Side-chain swaps in a nanobody against ribonuclease 3

The target was the DRBM domain of ribonuclease 3 from Rhodobacter capsulatus: DPKTALQEWAQARGLPPPRYETLGRDGPDHAPQFRIAVVLASGETEEAQAGSKRNAEQAAAKALLERLER

The starting nanobody, numbered sequentially along its chain, was: QVQLQESGGGLVQPGGSLRLSCIASGRISDNYLVGWFRQVPGKERTFVSGIFLSDDETYYVNSVKGRFTISRDRAKNTVYLQMNSLKPEDTAVYYCAALDMRSLKQYWGQGTQVTVSS

Backbone model:
Amino acid sequence: DPKTALQEWAQARGLPPPRYETLGRDGPDHAPQFRIAVVLASGETEEAQAGSKRNAEQAAAKALLERLER
Amino acid sequence: QVQLQESGGGLVQPGGSLRLSCIASGRISDNYLVGWFRQVPGKERTFVSGIFLSDDETYYVNSVKGRFTISRDRAKNTVYLQMNSLKPEDTAVYYCAALDMRSLKQYWGQGTQVTVSS
């Protein structure tokens, strides 16, 4: 689970859990797209879009973790 | 746009204290994350401490917990870093940074030198 993995990454470095912010909602009501940012206290961020907030959060966490682990 | 100005750096002996200030010019609202970072020449800038202005929750890297305290004064639009029990390894340029969590735009100050030496 990428949200859990990102939380563990942050904890290992003495950072608080990541925070997730809704940046916006696009698309028609029957097919919404939520834009979500994930933010670490160290200033690293990523964003993602998906049809639900949960999926967008998962996608944002996965993207940030992949960038951080390179 | 937000502009940040750091002050309060200087030369101090081990075990001493300094208080850094970060004054913001421009609108800083509750949707900001404000933090202190430090950089030693030849190394990457690293996180020291941060405060989420929405709920005043504060965070610290493990090496400064118990020694440094971040706080803010809303009326003065200022964030502080109280640095106690300073060690030579705390020597660095300290930067204030602000992140607008709605736009993800990030602003940095110019930095203030902290030197801990006998």

All structures and binding outcomes here came from computation, and none was measured.

The first variant was F52L+M101S. Versus the starting design, our template, it was probably the weaker binder. The binder's F52 in CDR2 had rested against target R19, and its M101 in CDR3 against target E21 and V39. With both shortened, no reliable complex emerged, perhaps because too little surface remained to cover those strand residues.

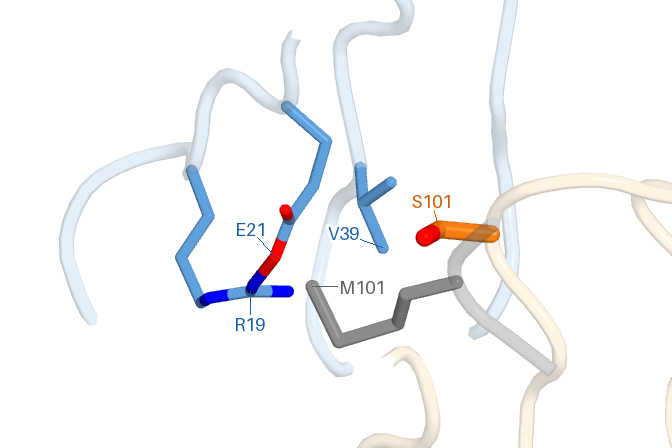
M101S is shown near target R19, E21 and V39, with the old side chain gray, the new one orange and target residues blue. Dashes in these pictures mark polar contacts in a single prediction; the text goes by what most predictions agree on, which may be fewer bonds.

With L33A+F52L present, the binder's predicted hold on the target loosened. L33 in CDR1 had leaned on the target's loop residue A41. Alanine offers less reach and leucine has no flat face to lay against R19, but the new placement was too uncertain to tell which mattered.

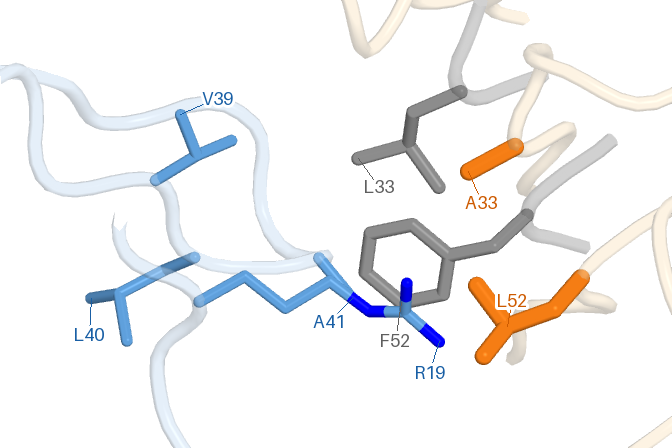
F52L and L33A are shown with target R19, V39, L40 and A41.

F52S+E57L, both in CDR2, disfavored binding in the prediction. This removed the ring beside target R19 along with E57's salt bridge to the same arginine. No dependable pose remained, plausibly because R19 had lost both nonpolar cover and a counter-charge.

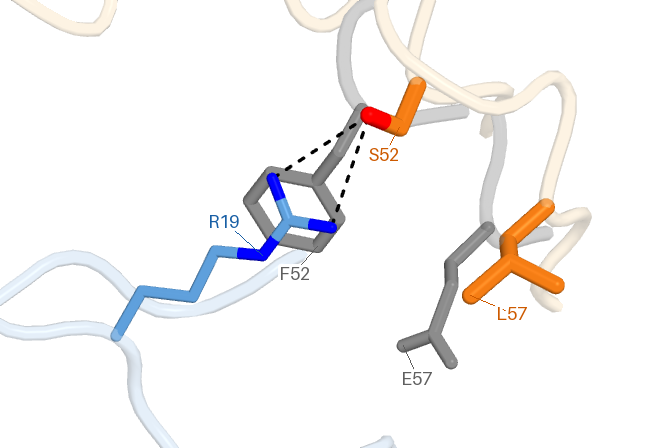
F52S and E57L are shown with target R19.

The F52I+Q106L variant was expected to bind less tightly than the template. Q106 in CDR3 had only grazed target G43, and again the binder found no convincing position. Loss of the ring at 52 was the common thread so far, though always alongside another swap.

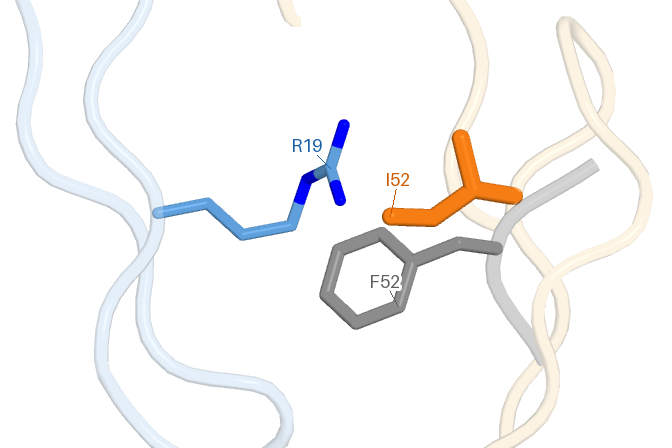
F52I is shown with target R19.

Next came S54D in CDR2, likely on par with the template. Serine had brushed target R19, and aspartate formed a salt bridge with it. Since the binder's D55 and E57 already paired with that arginine, further negative charge may have had little to add. The template stayed unchanged.

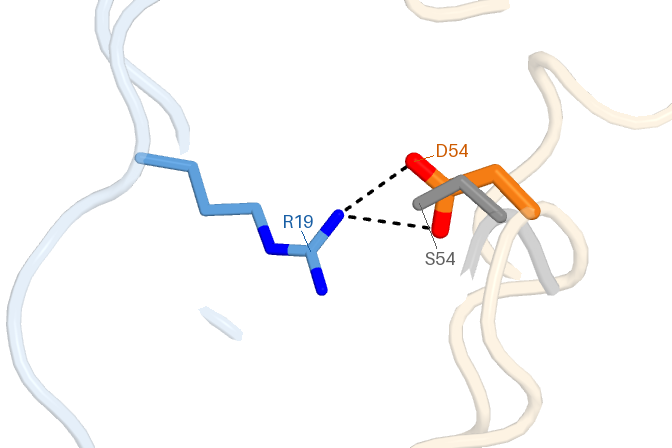
S54D is shown with target R19.

Versus the template, F52W+Y59F was probably the stronger binder. W52 kept the contact with target R19 and also reached V39, L40 and A41, while F59 in CDR2 sat against target P16 as tyrosine had. The broader tryptophan ring, able to span an arginine and its nonpolar neighbors, was a plausible cause, although neither swap was tried alone. This became the template.

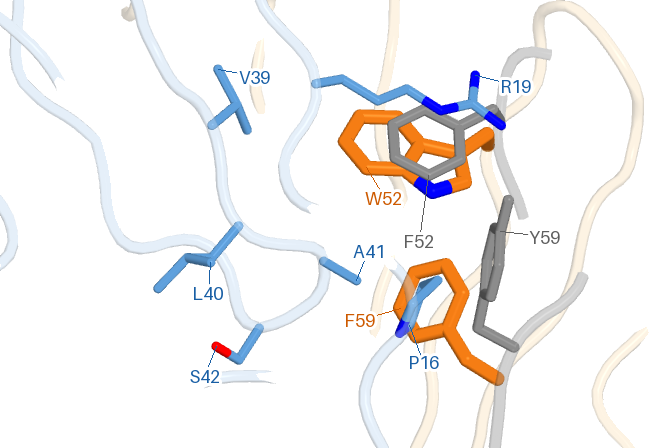
F52W and Y59F are shown with target P16, R19, V39, L40, A41 and S42.

With R102G+L104Y in CDR3, the predicted hold loosened sharply. R102 had lightly touched target L23, and L104 had nestled against target A37 and T45. The variant had no trustworthy pose. Tyrosine may have been too bulky there, or glycine may have left the loop too flexible.

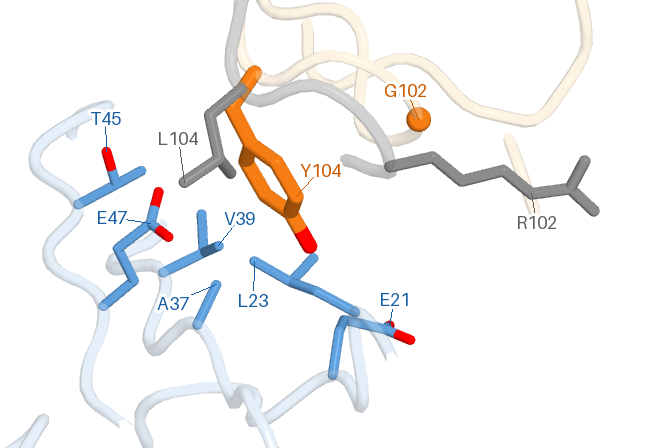
L104Y and R102G are shown with target E21, L23, A37, V39, T45 and E47.

L33G+R102I disfavored binding in the model. Glycine gave up the contact with target A41, while I102 skimmed target L23 much as arginine had. Elsewhere, the binder's W52 lost V39 and its M101 gained R19. Removing the leucine may have unsettled the nonpolar packing, though the lost charge at 102 could also have contributed.

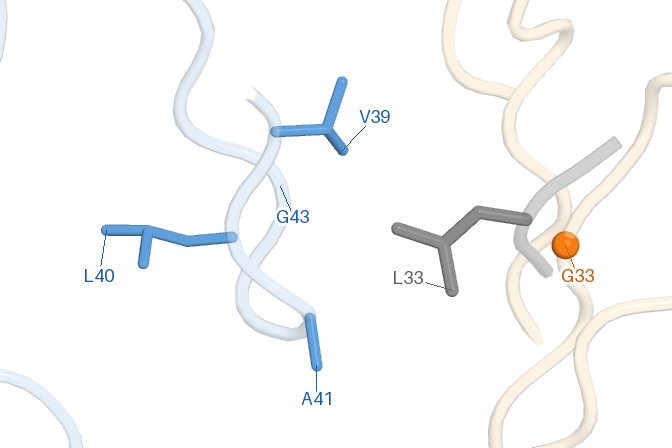
L33G is shown with target V39, L40, A41 and G43.

The T58L variant was predicted to bind about as tightly as the template. Neither threonine nor leucine at this CDR2 position made a lasting contact with the target, so the added nonpolar surface apparently had nothing to work against. The swap was not kept.

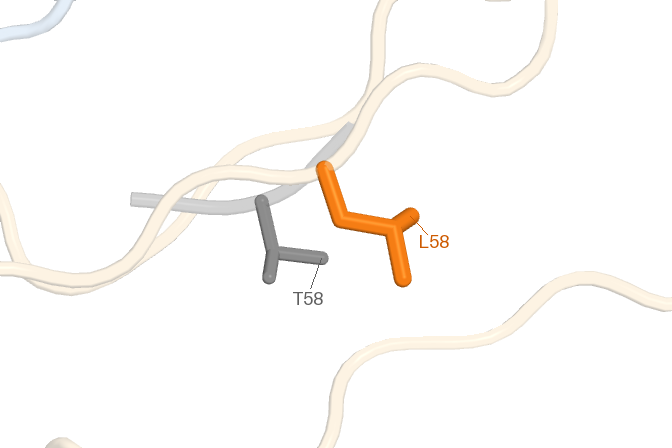
T58L is shown, with no target residue close enough to draw.

Then came W52M+D55Y, likely a far poorer binder than the template. W52 had covered target R19, V39, L40 and A41, and D55 in CDR2 had formed a salt bridge with R19. A flexible methionine and an uncharged tyrosine seemed unable to replace that ring and charge, and no credible complex was found.

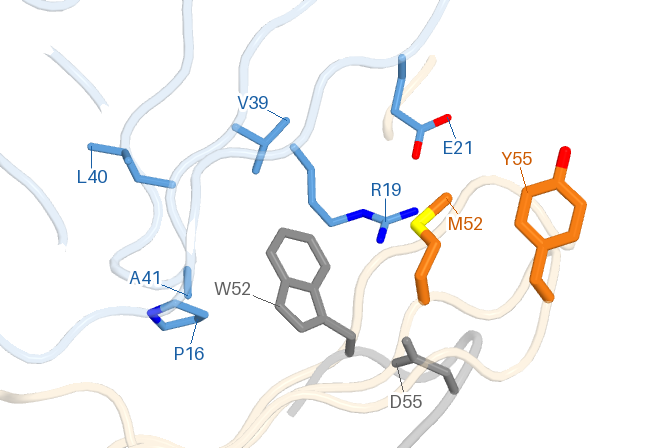
W52M and D55Y are shown with target P16, R19, E21, V39, L40 and A41.

Versus the template, F59Y+R102I was probably the weaker binder. Tyrosine still lay against target P16, and I102 lost the faint contact with target L23. Such small differences did not explain the result well. Both variants carrying I102 had now fallen behind, but neither isolated it.

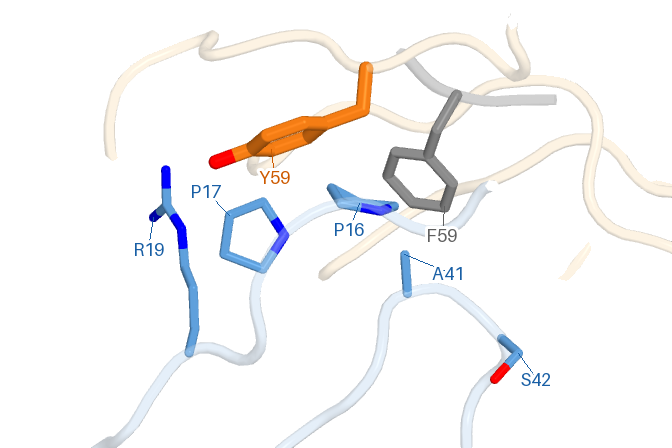
F59Y is shown with target P16, P17, R19, A41 and S42.

With S29D in CDR1, the predicted hold stayed about the same. Neither side chain engaged the target consistently, so the new charge presumably faced solvent. The template kept its serine.

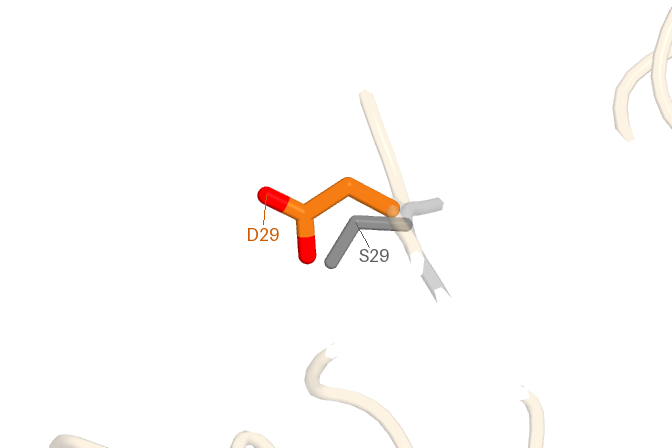
S29D is shown, with no target residue close enough to draw.

W52E+L104Y strongly disfavored binding in the prediction, leaving no reliable pose. Glutamate could in principle pair with target R19, but would poorly replace tryptophan against nonpolar V39, L40 and A41. Tyrosine again displaced the leucine that had fitted against target A37 and T45, so either swap could have been responsible.

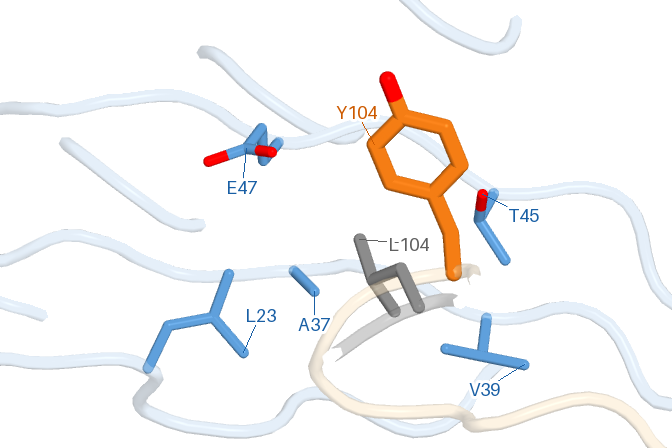
L104Y is shown near target L23, A37, V39, T45 and E47, with the variant laid onto the earlier design's pose.

The D55N+F59Y variant was expected to bind less tightly than the template. Asparagine, similar in shape to aspartate but neutral, reduced the salt bridge with target R19 to a glancing contact. Y59 stayed against target P16 and added a hydrogen bond to R19. That bond may not have repaid the lost charge, or tyrosine may itself have been a burden.

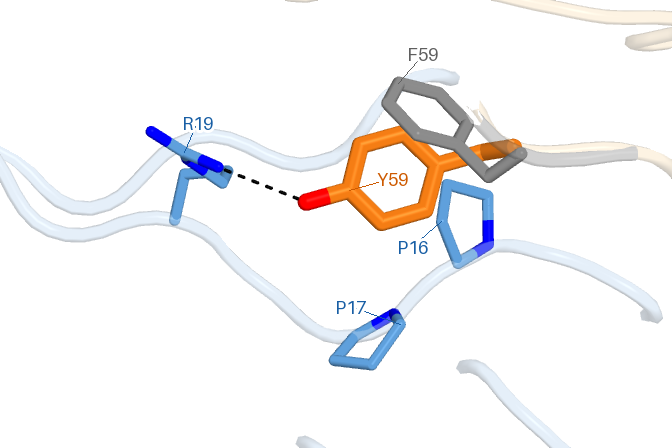
F59Y is shown near target P16, P17 and R19, with the old binder laid onto the new pose.

Next was F59A, likely a far better binder than the template. Alanine still touched target P16. The binder's E57 now met P16 too, and its framework residue K65 formed a hydrogen bond to the backbone of target G14. This single swap suggested that a ring at 59 had kept the binder from settling against the target's loop. It was carried forward as the template.

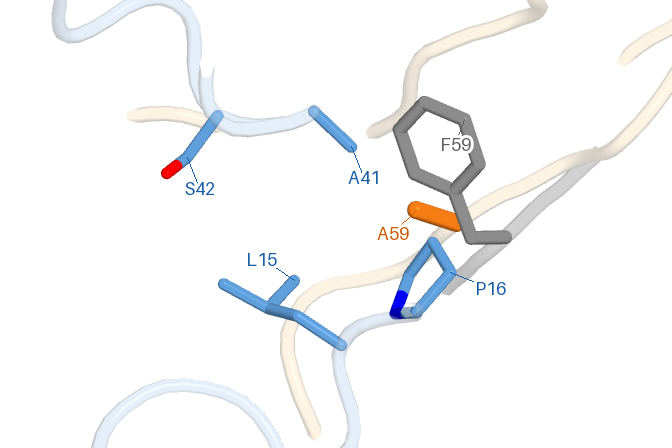
F59A is shown with target L15, P16, A41 and S42.

Versus that template, T58L+M101S was probably the stronger binder. L58 only grazed target P16, as threonine had in this template. Methionine's close fit against target E21 and V39 gave way to serine's light contacts with E21, L23, A37 and V39, and the binder's W52 lost L40 and A41. These changes did not readily explain the gain. T58L had been neutral earlier, and M101S had lost ground when paired with F52L, so partners and background probably mattered. Both swaps were kept.

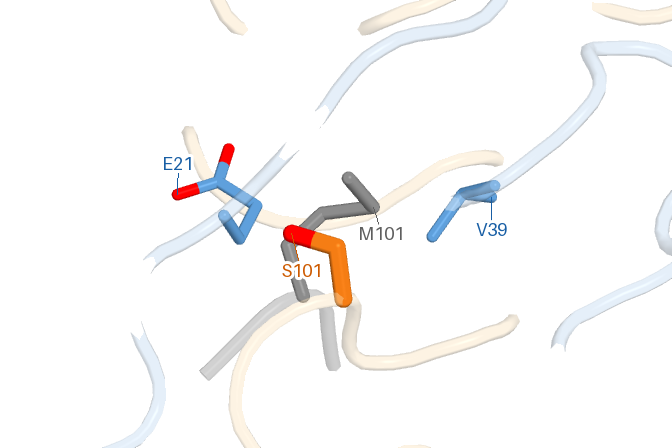
M101S is shown with target E21 and V39.

That variant was the best overall, with a confidently modelled interface and predicted binding far better than at the start. It differed from the starting design by F52W+T58L+Y59A+M101S: QVQLQESGGGLVQPGGSLRLSCIASGRISDNYLVGWFRQVPGKERTFVSGIWLSDDELAYVNSVKGRFTISRDRAKNTVYLQMNSLKPEDTAVYYCAALDSRSLKQYWGQGTQVTVSS

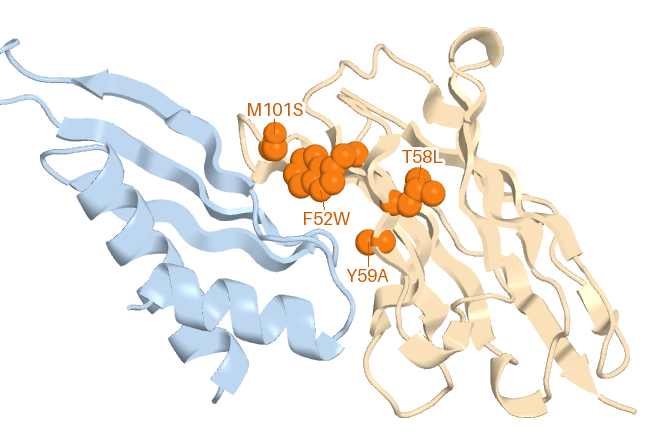
The whole final complex is shown with the target pale blue, the binder pale orange and the side chains that differ from the start as orange spheres.

So what did this target want? The predictions favored surrounding its R19 with an aromatic ring and acidic partners. In the final model, the binder's W52 lay against R19 and V39, D55 and E57 formed salt bridges with R19, and S54 hydrogen-bonded to it. An extra acid at 54 brought no clear benefit. Beside the target's P16, the predictions favored a small side chain at binder position 59, the clearest lesson from any single swap, with K65 reaching the backbone of G14.

Nonpolar binder residues carried much of the rest: L33 against target A41, F47 against L15, A41 and S42, L99 against T45, and L104 against A37, T45 and E47. In CDR3, the best design also had a small serine at 101 and a salt bridge from R102 to target E21.

The predictions argued against a ring at 59. Less firmly, since these swaps always came in pairs, they argued against losing the ring at 52, removing the charge at 55, 57 or 102, shrinking L33, or putting tyrosine at 104.